# Nanobody substitutions against a staphylococcal HEAT-like repeat protein

The target was the PBS lyase HEAT-like repeat protein from Staphylococcus.

Target sequence, possibly a single domain: MEIKEVTQTPNPNTMKIVLQLSGDDFKPNTYSKVKDDQPDYINEILKIDGIASIFQAMNFISVDKKSDVVWDDLLPKVTDTLNEI

Starting nanobody, numbered sequentially rather than by an antibody scheme: QVKLEESGGGLVQAGGSLRLSCAASERISDDDSIAWFRQAPGAEREFVAVIWPLFDATYYADSVKGRFTISRDNAKVTVYLQMNNLKREDTAVYFCAVLKSHRFSPRPEDFDYWGQGTQVTVSS

Backbone model:
Amino acid sequence: MEIKEVTQTPNPNTMKIVLQLSGDDFKPNTYSKVKDDQPDYINEILKIDGIASIFQAMNFISVDKKSDVVWDDLLPKVTDTLNEI
Amino acid sequence: QVKLEESGGGLVQAGGSLRLSCAASERISDDDSIAWFRQAPGAEREFVAVIWPLFDATYYADSVKGRFTISRDNAKVTVYLQMNNLKREDTAVYFCAVLKSHRFSPRPEDFDYWGQGTQVTVSS
């Protein structure tokens, strides 16, 4: 999966990741738990320790981390997961 | 506690335009979701549009997509709904609401703060 941009947001626990998506007008969704009927990349990110939730809208996802975790260790795990799909 | 007040409603002919405003008593956090809902007589409140300032992103109900535009002023105290090409079925009381989270919900019961509403009436 191609990452187009990784952007910090004003919320230090939230990163915005713009993706190359092949669909039009994605209905927004929030993911907080691993489930069988979710996209594989969503479930793989949620399995990373320190991830609280994922919000998907338009051509981006936002990834929320737990407040007691830092992005330095966490963000490479998220981006590596996305790049392997 | 944030207080919300809608204005700009009124009577308009079909095909016309109106701009609704939602004034907040204090700055609305960028981390919040800010939405418009509407309620026609005898119906439940239905989702119209949402803005997520944190992401500079918006989403619209299918019935208004391409005709309505949600926006927020630079002072972060007023949210607007520009309504173009109005139809009779757009007649409703319009409410602004705030959800203190950057997520999507079309359900009125998930929203934390509500305005009192402004009437929009579209005549044929």

All structures and binding outcomes here were computed, not measured.

Trial 1. Substituting W to L at position 52, in the binder's CDR2, caused a large predicted loss. The tryptophan had rested against target P28 and F55, and the variant could not be placed reliably. Leucine probably offered too little surface to cover those two rings.

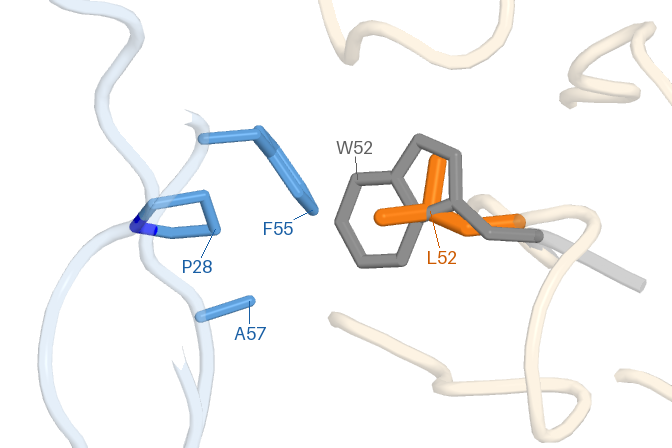
W to L at position 52, overlaid on the earlier pose, with the old side chain gray, the new orange, and target P28, F55 and A57 blue. Here and below, any dashes link polar atoms that lie close in one sampled model; some don't hold up in repeat predictions, and the text doesn't count them.

Trial 2. W to G at position 52, L to I at 54 and F to Y at 55 together brought a large predicted loss. Binder L54 had touched target T9, P10, N11 and T14, while binder F55 met target T14, F55, F60 and S62. No dependable pose emerged; removing the tryptophan ring may alone have sufficed.

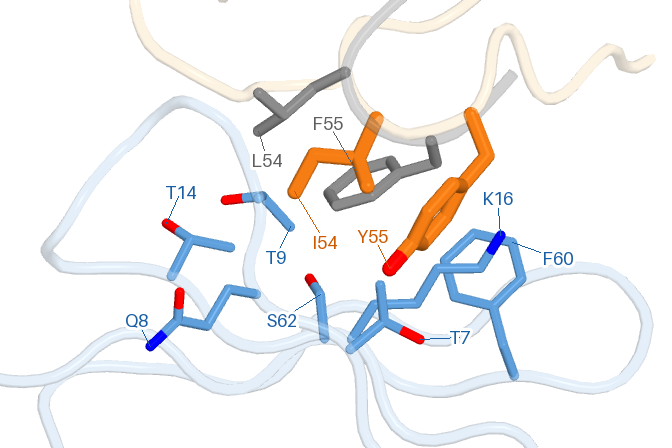
F to Y at position 55 and L to I at 54, overlaid on the earlier pose near target T9, T14 and F60.

Trial 3. Combining L to I at position 54, F to I at 55 and Y to T at 59 gave a large predicted loss. The binding arrangement became uncertain. Binder Y59 had lain against target K27 and P28, and short, branched replacements plausibly could not reach as far as the two aromatic rings.

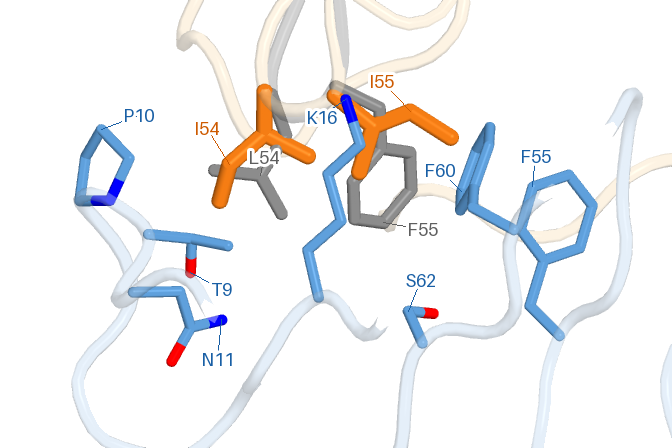
F to I at position 55 and L to I at 54, overlaid on the earlier pose near target P10, F55 and F60.

Trial 4. L to M at position 54 produced a predicted gain and became the current lead. Methionine kept leucine's target partners, while binder R103 in CDR3 picked up target T30. The more flexible side chain may have let the binder settle differently.

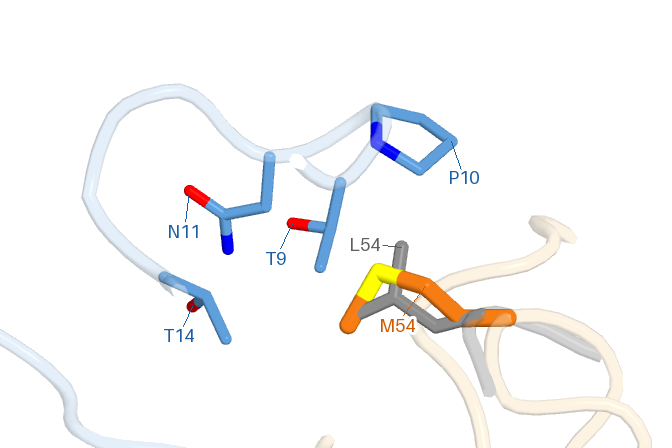
L to M at position 54, beside target T9, P10, N11 and T14.

Trial 5. W to I at position 52, F to H at 55 and R to E at 103 led to a large predicted loss. No convincing complex was modelled. Likely contributors were reduced hydrophobic cover over target P28, F55 and F60 and the reversal of charge near target T30.

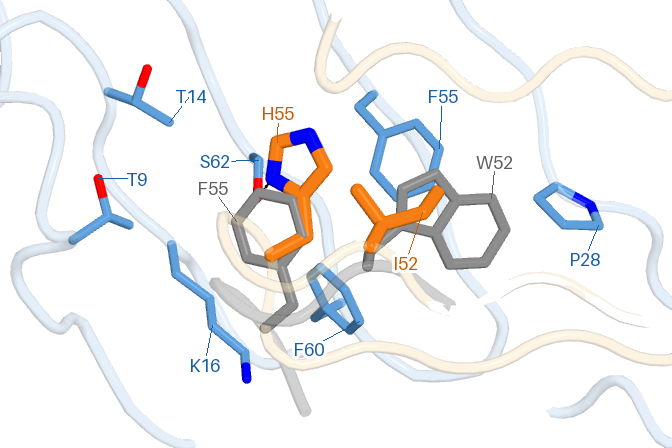
F to H at position 55 and W to I at 52, near target P28, F55 and F60.

Trial 6. With M to L at position 54, F to K at 55 and R to S at 103, the predicted loss was large. The pose was unresolved. Leucine had been tolerated before, so suspicion fell more on lysine, whose charge would poorly suit target F55 and F60.

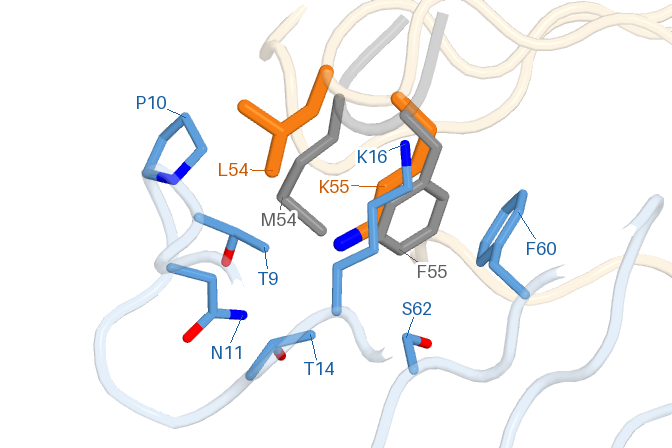
F to K at position 55 and M to L at 54, overlaid on the earlier pose near target P10, T14 and F60.

Trial 7. M to W at position 54 and H to R at 102 resulted in a large predicted loss. Binder H102 had touched target T14 and hydrogen-bonded to target D64. The variant had no trustworthy placement, perhaps because the bigger side chains crowded this area.

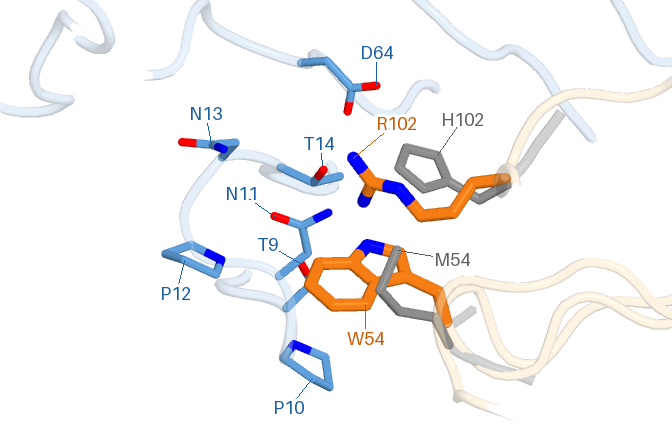
M to W at position 54 and H to R at 102, overlaid on the earlier pose near target N11, T14 and D64.

Trial 8. Pairing D to S at position 31 with W to T at 52 caused a large predicted loss. Binder D31, in CDR1, had hydrogen-bonded to target N11. As with the earlier replacements of binder W52, no clear pose remained, suggesting that its ring mattered.

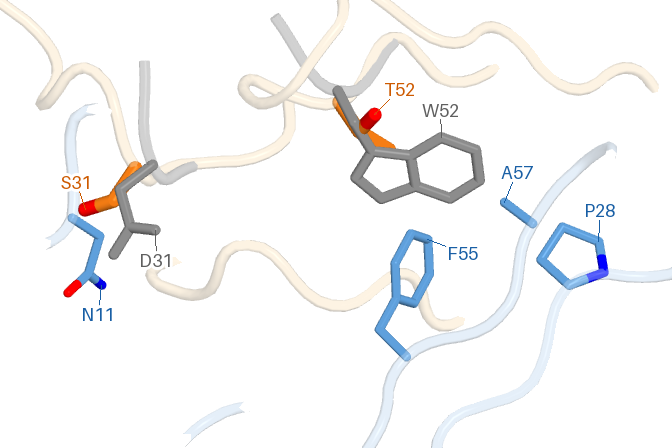
W to T at position 52 and D to S at 31, overlaid on the earlier pose near target N11, P28 and F55.

Trial 9. S to T at position 33, P to L at 53 and M to L at 54 yielded a predicted loss. Positions 33 and 53 had no lasting target contact before or after, and 54 kept its partners. Contacts did not explain the result, though the reversal undid trial 4 and losing proline may have loosened CDR2.

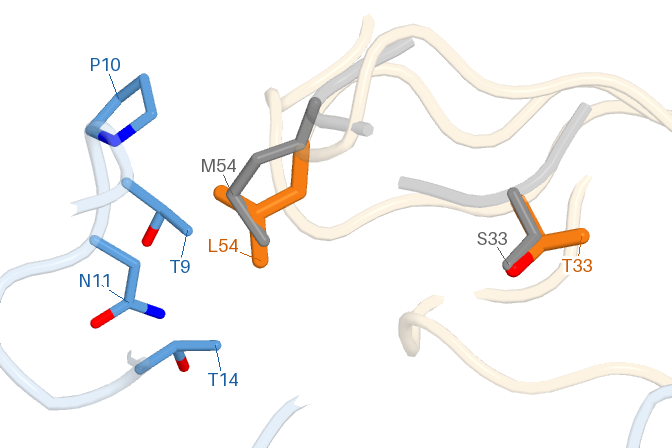
M to L at position 54 and S to T at 33, with target T9, P10, N11 and T14.

Trial 10. For M to S at position 54, F to L at 55 and F to M at 104, the outcome was a large predicted loss. Binder F104 had leaned on target P28, with a backbone hydrogen bond to target T30. The variant lacked a reliable pose, possibly because the smaller CDR2 side chains left gaps.

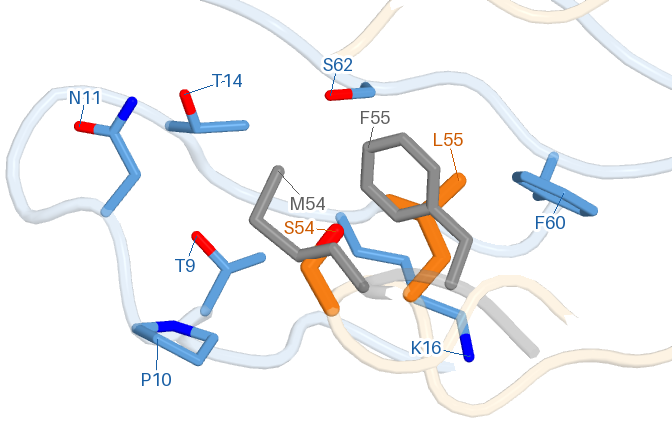
F to L at position 55 and M to S at 54, near target P10, T14 and F60.

Trial 11. T to M at position 58, Y to W at 59 and P to E at 106 gave a predicted gain, and all were carried forward. Position 58 still only grazed target M58, 106 still made no steady contact, and binder D31 lost its hydrogen bond. Tryptophan may have covered target K27 and P28 better than tyrosine, but its effect was not isolated.

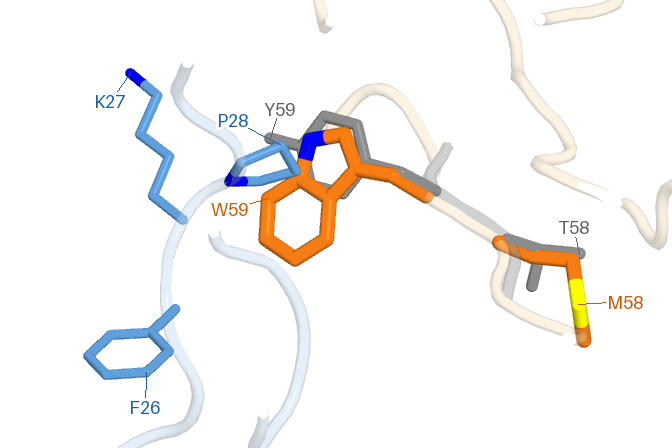
Y to W at position 59 and T to M at 58, with target F26, K27 and P28.

Trial 12. F to G at position 104 and R to E at 107 brought a predicted gain, making this the current lead. Glycine gave up contacts with target N29 and T30 and only brushed target P28 and F55; 107 remained without a steady partner. However, binder D31 regained target N11, binder W52 reached target A57, and binder W59 reached target D25. Less bulk in CDR3 may have let the other loops seat better, though the charge change could also have contributed.

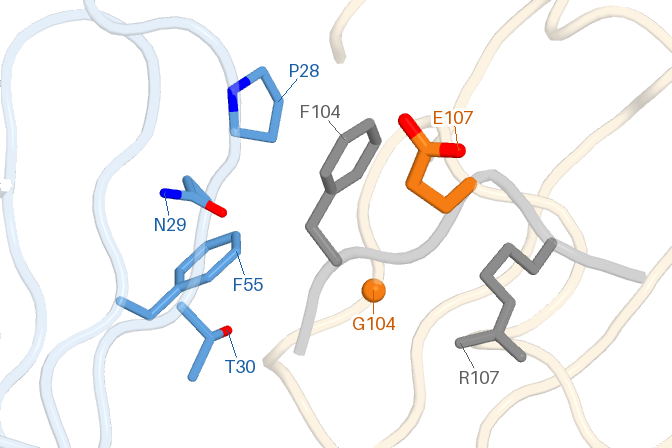
F to G at position 104 and R to E at 107, with target P28, N29, T30 and F55.

Trial 13. D to A at position 31, R to L at 103 and S to F at 105 produced a large predicted loss. Alanine dropped the hydrogen bond to target N11. Leucine still touched target F55 but lost arginine's contact with target T30 and salt bridge to target D64. Position 105 stayed on target P28, while binder H102 left target T14. The missing polar interactions were a plausible cause.

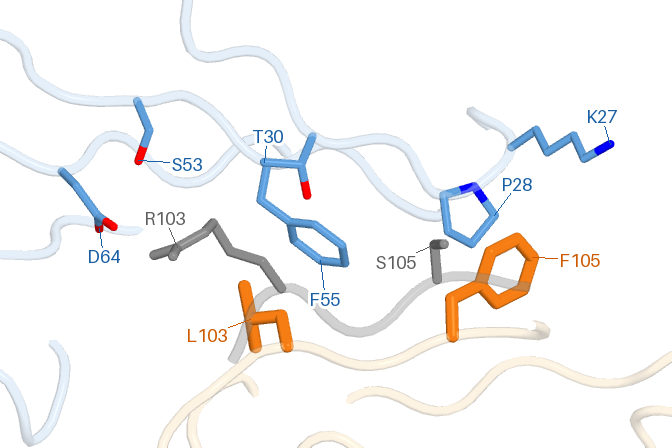
R to L at position 103 and S to F at 105, near target P28, T30, F55 and D64.

Trial 14. M to L at position 54, S to G at 101 and F to Y at 111 made a predicted gain and entered the current lead. Contacts offered no explanation: 54 kept its partners, and neither 101 nor 111 engaged the target steadily. Binder F55 even lost its backbone hydrogen bond to target K16, and binder H102 lost target T14 and D64. An indirect effect on CDR3 shape was possible.

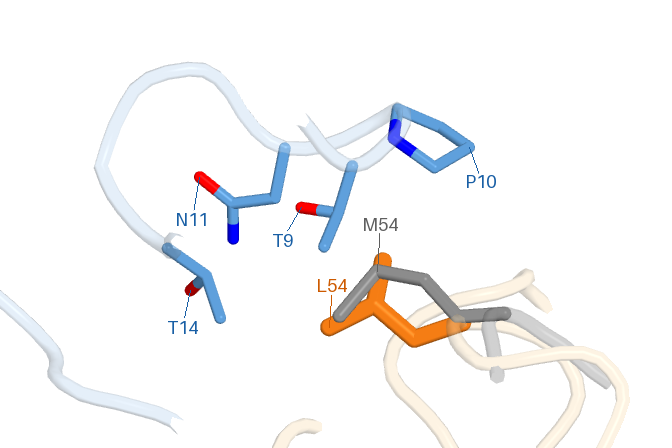
M to L at position 54, beside target T9, P10, N11 and T14.

Trial 15. Introducing D to Y at position 32, M to T at 58 and W to Y at 59 meant a large predicted loss. The complex could not be modelled with confidence. Positions 32 and 58 had made little or no contact, whereas binder W59 had spanned target D25, K27, P28 and M58, making its replacement the likeliest cause.

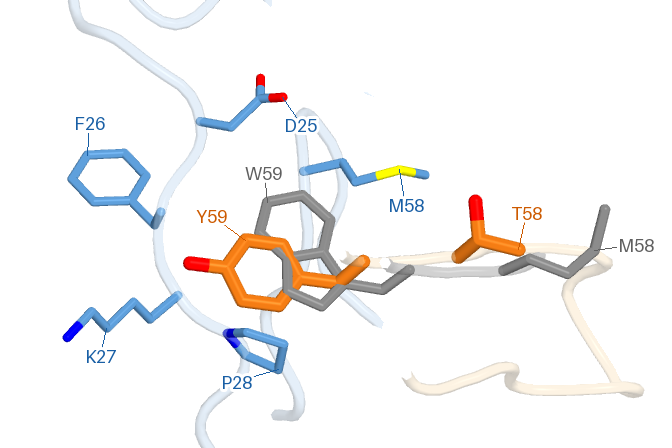
W to Y at position 59 and M to T at 58, near target D25, K27, P28 and M58.

Trial 16. D to W at position 30, W to Y at 59 and G to S at 104 ended in a large predicted loss. Binder W30 gained packing against target P10 and N11, binder S104 met target P28, and binder H102 again bonded to target D64. Yet tyrosine retained only target P28, and binder W52, F55 and R103 lost target A57, K16 and F55, respectively. The additions apparently could not offset poorer central packing.

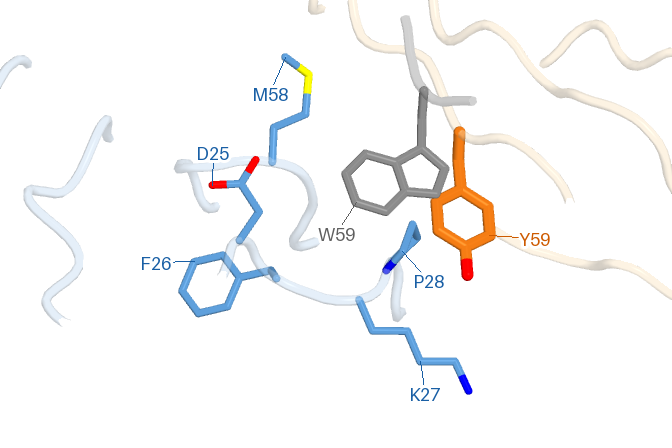
W to Y at position 59, beside target D25, K27, P28 and M58.

Trial 17. E to G at position 106 left predicted binding essentially unchanged, and the current lead kept glutamate. That residue had only skimmed target K27 and P28, so it probably contributed little; glycine made no steady contact. Binder F55 recovered its backbone bond to target K16, while binder W59 lost target D25.

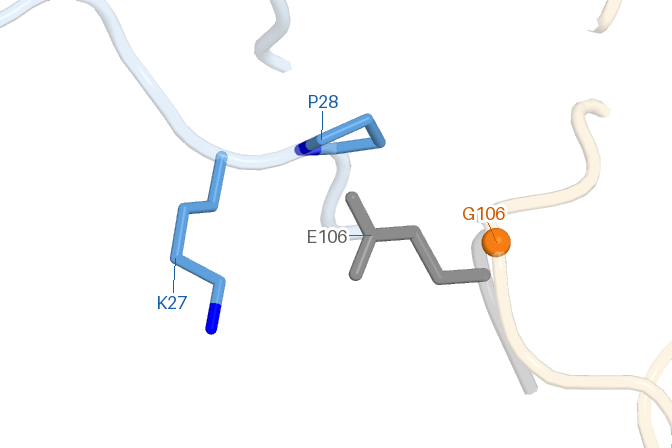
E to G at position 106, near target K27 and P28.

Trial 18. After D to N at position 31, L to F at 54 and S to N at 105 came a large predicted loss. Position 105 held target P28, but 31 lost its hydrogen bond. Phenylalanine kept target T9 and P10 without reaching N11 or T14, and binder F55 also left target T14. A rigid ring seemed to fit this stretch poorly.

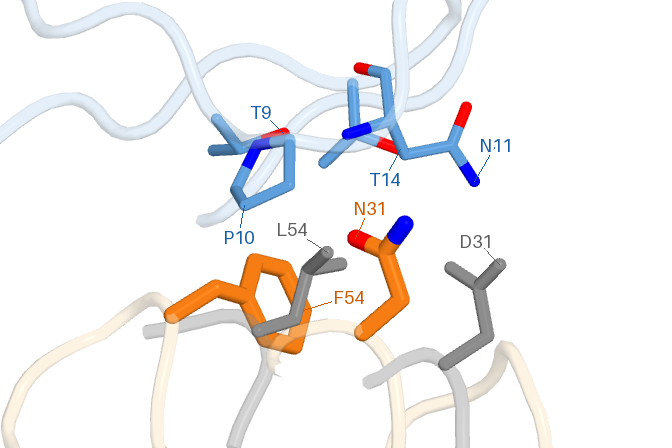
L to F at position 54 and D to N at 31, with target T9, P10, N11 and T14.

Trial 19. L to Y at position 54 with W to Y at 59 gave a large predicted loss. Position 54 again lost target N11 and T14, binder D31 and F55 suffered as in trial 18, and 59 lost target D25. A salt bridge from binder K65 to target D25 and a restored backbone bond to target K16 evidently did not compensate.

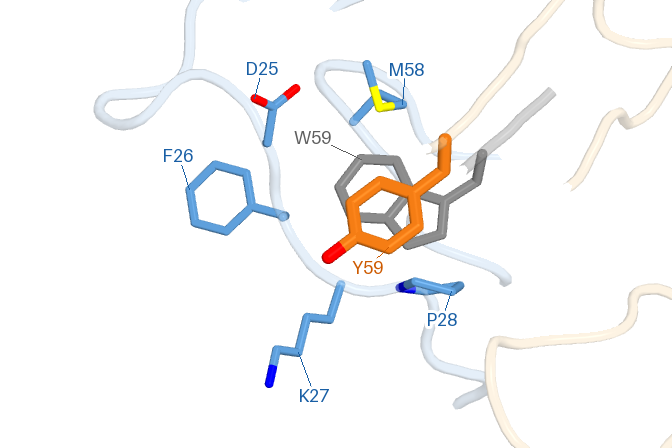
W to Y at position 59, with target D25, K27, P28 and M58.

The best design came from trial 14 and represented a large predicted gain over the start: QVKLEESGGGLVQAGGSLRLSCAASERISDDDSIAWFRQAPGAEREFVAVIWPLFDAMWYADSVKGRFTISRDNAKVTVYLQMNNLKREDTAVYFCAVLKGHRGSEEPEDYDYWGQGTQVTVSS

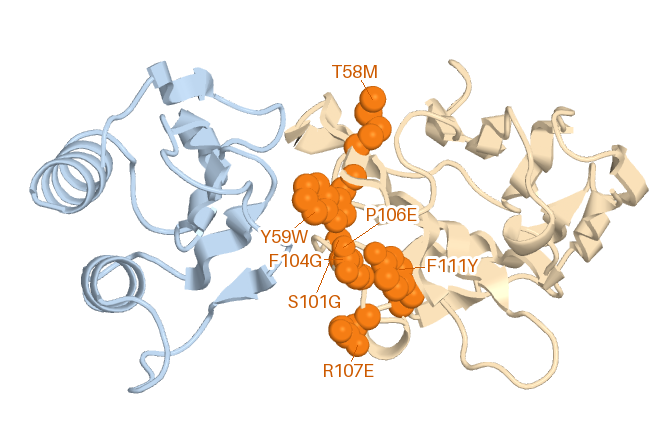
The whole final complex, with the target pale blue, the binder pale orange and side chains that differ from the start as orange spheres.

Overall, the predictions favored an interface carried by CDR2: tryptophan at 52 against target P28, F55 and A57; phenylalanine at 55 against target F55, F60 and their neighbors; and tryptophan at 59 across target D25, K27, P28 and M58. Position 54 suited leucine or methionine against target T9, P10, N11 and T14. Around this core, the models favored aspartate at 31 for target N11, arginine at 103 for target D64, and small residues at 104 and 105 near target P28. They disfavored shrinking the core aromatics, placing a ring at 54 or removing those polar partners, although most of these preferences were inferred from substitutions made together.